The target was a DUF4145 domain-containing protein from Actinomycetota.

Target sequence: MDIEPTPEGLPPKLIPLYEEAMMIVEASPASACALLRMLLQMLIQERGLRGRDLHKDINTLVDRGAPVGLLRALDAIKLAEDESRQPGQLNLVNGHKDAQNMIMFLNLFVNQMP

Starting binder sequence: SLERHYERLVEIVEEGIEELGGEDDEEITDEYVDRVYDMSFEELVERVSAGELSPDEIADLYLVVDTAAKAETLADLKALLRVVREGRRKARQ

Here is the predicted structure of the unmutated complex.
Amino acid sequence: MDIEPTPEGLPPKLIPLYEEAMMIVEASPASACALLRMLLQMLIQERGLRGRDLHKDINTLVDRGAPVGLLRALDAIKLAEDESRQPGQLNLVNGHKDAQNMIMFLNLFVNQMP
Amino acid sequence: SLERHYERLVEIVEEGIEELGGEDDEEITDEYVDRVYDMSFEELVERVSAGELSPDEIADLYLVVDTAAKAETLADLKALLRVVREGRRKARQ
């Protein structure tokens, strides 16, 4: 069981959600992904965007000067495919892999967005 | 309780739908969805921090948060109503 360390730049109020995601990821990867997606939404909202469409919002941040590597990372982990699902549905098929990708992306986001 | 949380959400969404009363593609104001979003977000953070939710309950509350965050039309508000009613039904069991 590998628990990823809390990203160093994560706002303290978000740490409990991250820790819970890590505690449940082996038992319920889908629920862990929900918490991690919520964390990412909150981080994006701190920058004045809605956080609803990851590809759109990250592209906006890149247009505003964020590293283009964030878009490459997003495309590589295929999170954008889930953003087109119907409202009101949670459909995370490859839960463990999705959770790992989400953790990697959160770390990159926090490290590259001051 | 979680049931009371969902009961309050149902009331808010029902009030919003009743006040609009228009076509499904009519754009909504953010008032009702923002209230649902804020209440559900705060509840999820508080209960997760306290270790009070099962993974299934986390997923159910997140569905409310996500649905509210994406809602733009009366049809979306009606979809949100179905989500919060299902959450209430599960919490009563």

All structures and binding outcomes described here were computed, and none was measured in an experiment.

## Mutant 1: V48Y and S49W

The binder mutations V48Y and S49W underperformed the starting design, the first baseline, in silico. On binder helix 2, V48 had rested against target E20, while S49 only grazed target P16. The mutant could not be placed reliably on the target, perhaps because neighboring aromatic rings crowded this edge.

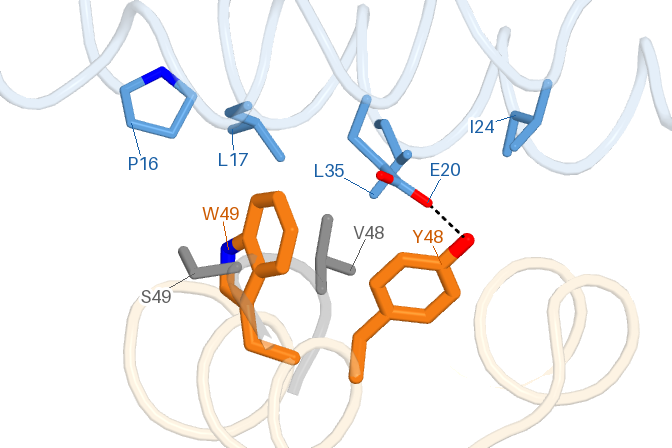
V48Y and S49W near target P16, L17 and E20, with old side chains in gray, new ones in orange and target residues in blue. Here and below, any dashes link polar atoms that lie close in one sampled model; the description keeps to bonds found in a majority of the models.

## Mutant 2: L44K and E72P

Combining L44K with E72P gave a poorer predicted binder. L44, on helix 2, had packed against target M38, whereas loop residue E72 had no stable partner. No dependable binding mode emerged. Lysine may have put a charge on a nonpolar patch, though proline could also have strained the loop.

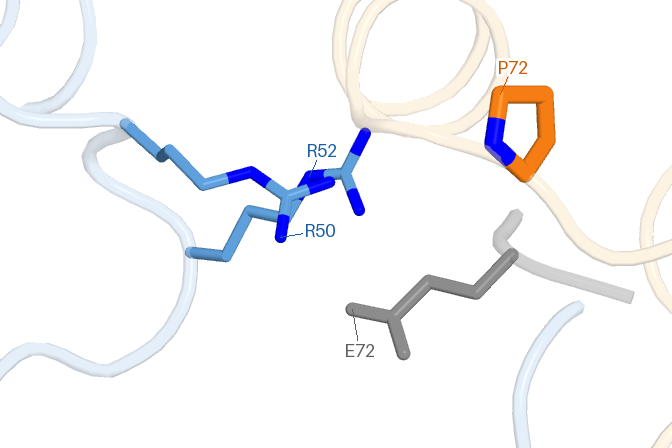
E72P overlaid on the baseline pose, with target R50 and R52.

## Mutant 3: F41L and Y62F

The F41L/Y62F mutant scored below the baseline. F41 had covered target M38 and M42, and Y62, on helix 3, had lain against target A34, R37 and M38. Shrinking one side chain and removing the other's hydroxyl left the pose uncertain, and the two effects could not be separated.

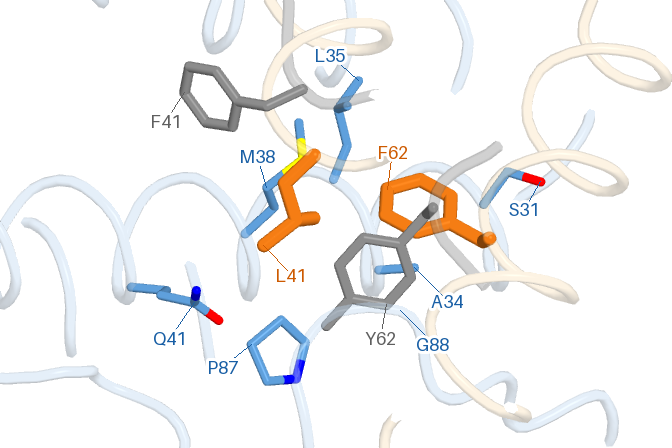
F41L and Y62F with target residues including A34, M38 and Q41.

## Mutant 4: D56A and Y62P

D56A with Y62P underperformed in silico. D56, early in helix 3, had only brushed target S31, so Y62P was the likelier reason that no convincing complex formed. Proline removed the ring that met target A34, R37 and M38, and it lacks the backbone NH needed within a helix.

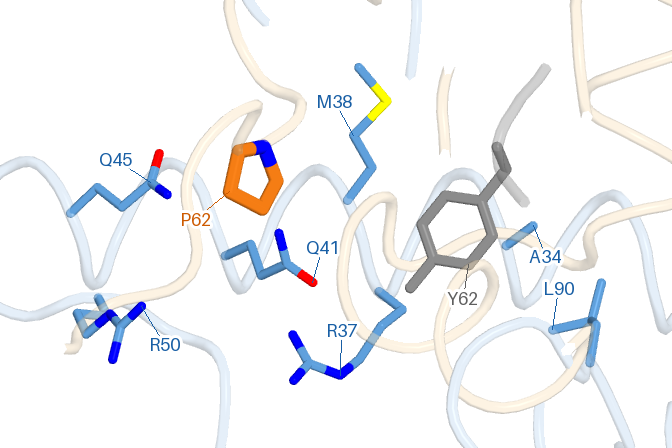
Y62P overlaid on the baseline pose, near target A34, R37 and M38.

## Mutant 5: L44H and K70Q

Predicted binding fell with L44H and K70Q, and the binder's placement was unresolved. Glutamine removed a positive charge on helix 3 that had sat near target R85, which should in principle have eased repulsion. However, histidine, like lysine earlier, was probably a poorer partner than leucine for target M38.

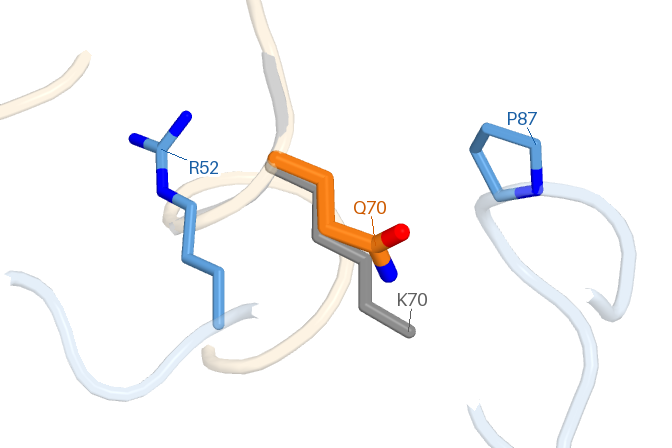
K70Q overlaid on the baseline pose, with target R52 and P87.

## Mutant 6: F41L and V45F

F41L together with V45F scored far above the baseline. On helix 2, V45 had reached only target L17, but F45 spread across target K13, L14, L17 and M42. L41 kept the contact with target M38 and gave up M42. Elsewhere, binder D30 gained a salt bridge to target R52, binder D34 packed against target R50, and binder Y37 hydrogen-bonded to the R50 backbone.

The new ring plausibly filled a largely nonpolar patch, with the smaller leucine making room, although neither mutation was tested alone. This mutant became the baseline.

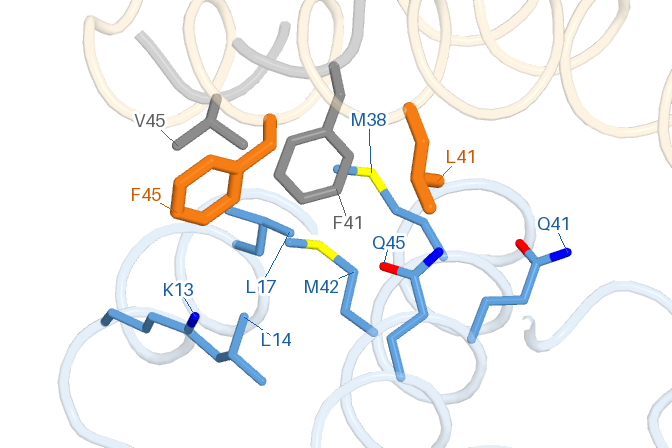
V45F and F41L among target K13, L14, L17, M38 and M42.

## Mutant 7: D56N and Y62V

D56N and Y62V made a far poorer predicted binder, with no trustworthy pose. D56 had been marginal, but Y62 in this baseline lay against target A34, R37, M38, Q41 and L90 and hydrogen-bonded to Q41. Valine could offer neither that reach nor that bond, which probably accounted for much of the decline.

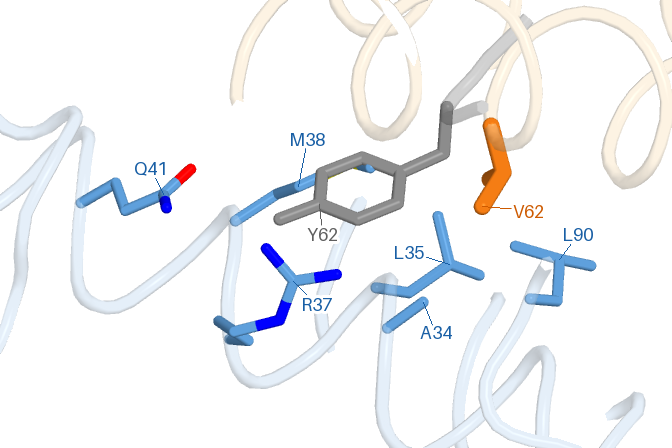
Y62V with target A34, R37, M38, Q41 and L90.

## Mutant 8: D34E and D66E

The D34E/D66E mutant scored about level with the baseline and was not adopted. On helix 2, E34 preserved the salt bridges to target R50 and R52. On helix 3, E66 still packed against target L90 and added a salt bridge to target R37. Losses elsewhere, including the backbone hydrogen bond between binder A71 and target R52, may have offset that gain.

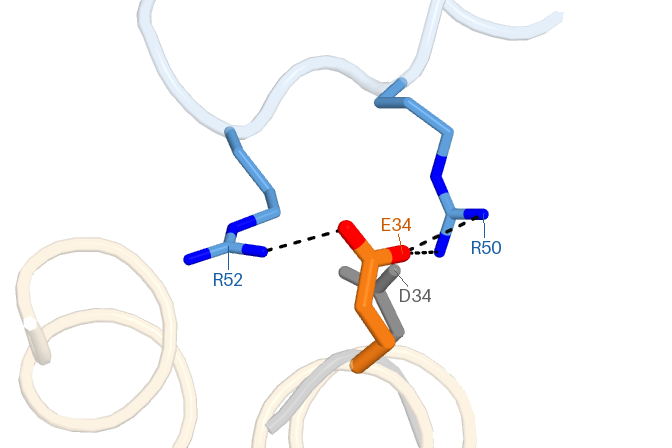
D34E beside target R50 and R52.

## Mutant 9: A68Y and A69L

With A68Y and A69L, the binder fell far below the baseline in silico. Near the end of helix 3, A68 had skimmed target R52, while A69 packed against it and made a backbone hydrogen bond. The mutant had no well-defined pose, suggesting that larger side chains obstructed this close approach.

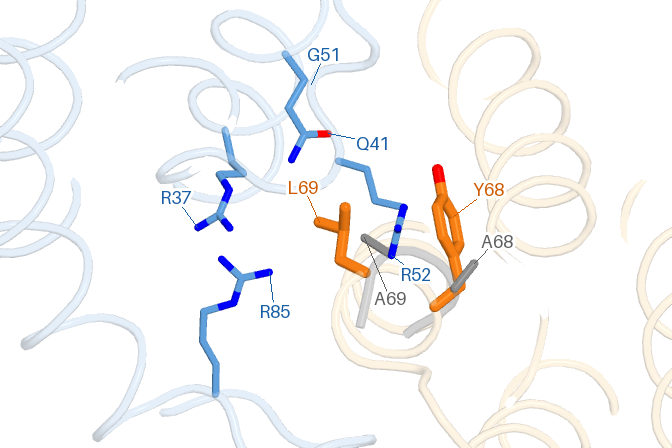
A68Y and A69L with target residues including G51, R52 and R85.

## Mutant 10: F45I and A68Q

F45I paired with A68Q was a poorer predicted binder. The pose changed: I45 met target L71, R72 and D75 instead of the patch around L17 and M42, and Q68 left target R52 to hydrogen-bond with target K78. Losing the aromatic ring may have loosened the original site, and the new contacts apparently did not compensate.

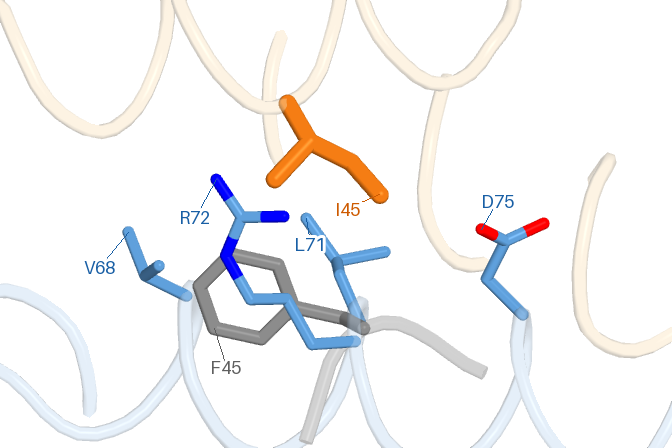
F45I near target L71, R72 and D75, with the old binder overlaid on the new pose.

## Mutant 11: F45M and Y62I

F45M and Y62I underperformed by a large margin in silico, yielding no credible complex. They removed both the ring over target L17 and M42 and the ring beside target M38 and Q41. Both replacements were hydrophobic, so nonpolar character alone seemed insufficient at one or both positions.

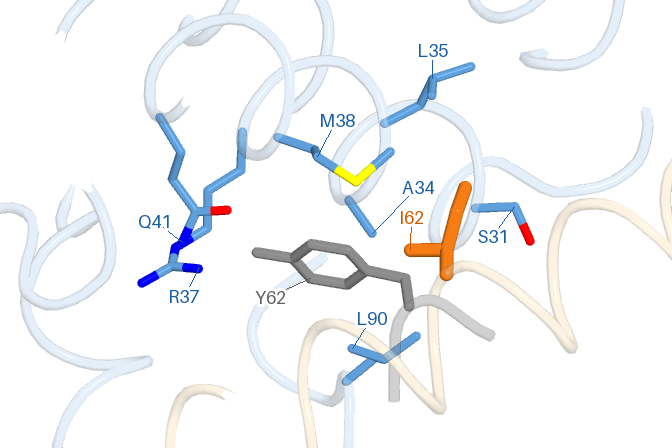
Y62I with target residues including A34, M38 and Q41.

## Mutant 12: S49I and L53E

The S49I/L53E mutant scored below the baseline. S49 had lightly touched target P16 and L17, and loop residue L53 had grazed target E20. Neither replacement held a contact. The binder shifted, gaining hydrogen bonds from its D56 to target S28 and S31 but losing the salt bridges from its D30 and D34 to target R52. Repulsion between binder E53 and target E20 may have prompted the move.

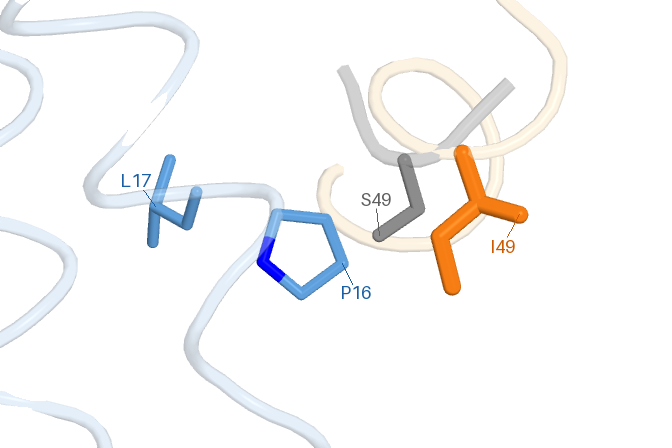
S49I beside target P16 and L17.

## Mutant 13: S49F and K70H

A far poorer predicted binder resulted from S49F and K70H, and its position was indeterminate. Both original residues had been peripheral, S49 near target P16 and L17, and K70 near target D82. Such faint contacts did not explain the size of the drop, although crowding by F49 was possible.

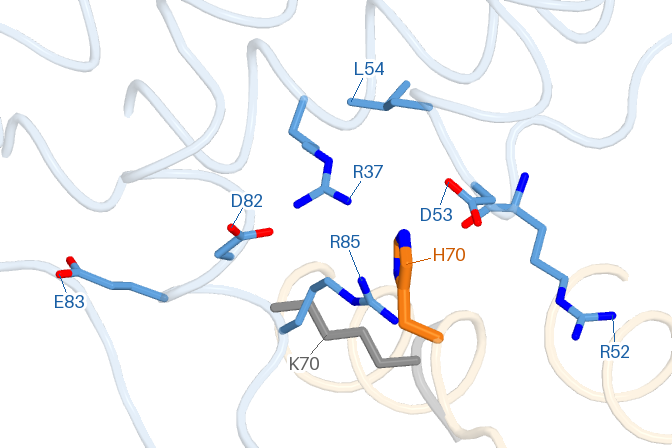
K70H with target residues including R52, D82 and R85.

## Mutant 14: V65Y and A68G

V65Y with A68G scored far below the baseline. These helix 3 positions had made only glancing contacts with target Q41 and R52, respectively. The binder took a different pose, with Y65 against target L74 and K78 and G68 lacking a partner. Tyrosine may not have fitted the original site, and glycine may have weakened the helix.

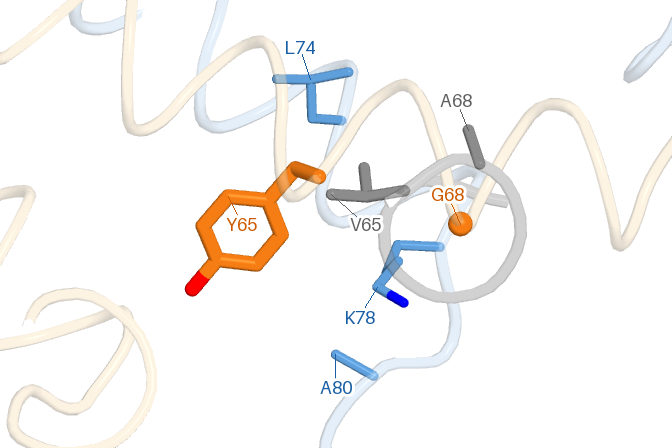
V65Y and A68G with target L74, K78 and A80, the old binder overlaid on the new pose.

## Mutant 15: Y62I and A69Y

Y62I and A69Y greatly underperformed in silico. Isoleucine could not reproduce tyrosine's hydrogen bond to target Q41, and Y69 added bulk where alanine had nestled against target R52. Either could have been why the model failed to settle on a pose.

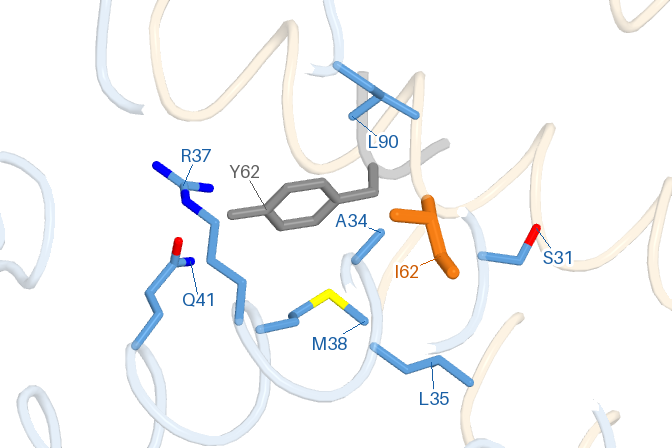
Y62I near target R37, M38, Q41 and L90.

## Mutant 16: S49T and A59V

The S49T/A59V mutant outperformed the baseline in silico and replaced it. T49 turned a faint touch into packing against target P16. On helix 3, A59 had scarcely reached target S31 and L90, whereas V59 packed against A30, S31 and L92. Binder I58 also gained target S31, though some contacts lapsed, including that of binder F45 with target K13. These modest enlargements probably filled gaps without crowding, but their separate contributions were unknown.

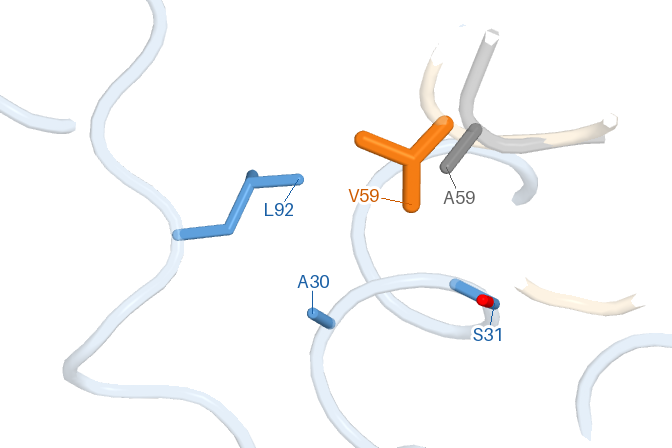
A59V with target A30, S31 and L92.

## The final design

The best design carried F41L, V45F, S49T and A59V. It was a far better predicted binder than the starting design, with a confidently modelled interface.

Final binder sequence: SLERHYERLVEIVEEGIEELGGEDDEEITDEYVDRVYDMSLEELFERVTAGELSPDEIVDLYLVVDTAAKAETLADLKALLRVVREGRRKARQ

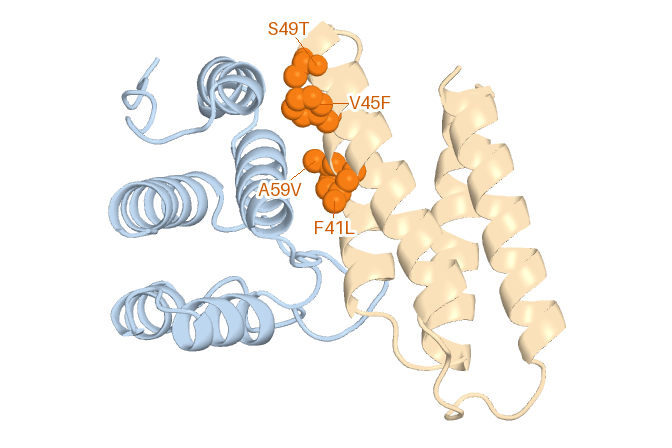
The final complex, with the target in pale blue, the binder in pale orange and side chains that differ from the start as orange spheres.

## What the predictions favored

The predictions favored a largely nonpolar core on binder helices 2 and 3. F45, introduced alongside L41, covered target L17, M38 and M42, supported by L44 on M38 and by V48 and I58 on L35. Binder Y62 supplied a broad ring and a hydrogen bond to target Q41, and every mutant lacking it scored lower, though always with a second mutation present. Compact, branched side chains suited binder positions 49 and 59.

At the rim, target R50 and R52 were matched by acidic binder residues D30, D34 and D38, with glutamate tolerated at 34. Binder Y37, A69 and A71 added hydrogen bonds to this target loop, while binder L63, D66 and T67 lay along the target loop from P87 to L90.

Because mutations came in pairs, the cautions remain inferences. The predictions disfavored polar or charged residues at binder position 44, loss of the rings at 45 and 62, side chains larger than threonine at 49, and added bulk at 48, 65, 68 and 69.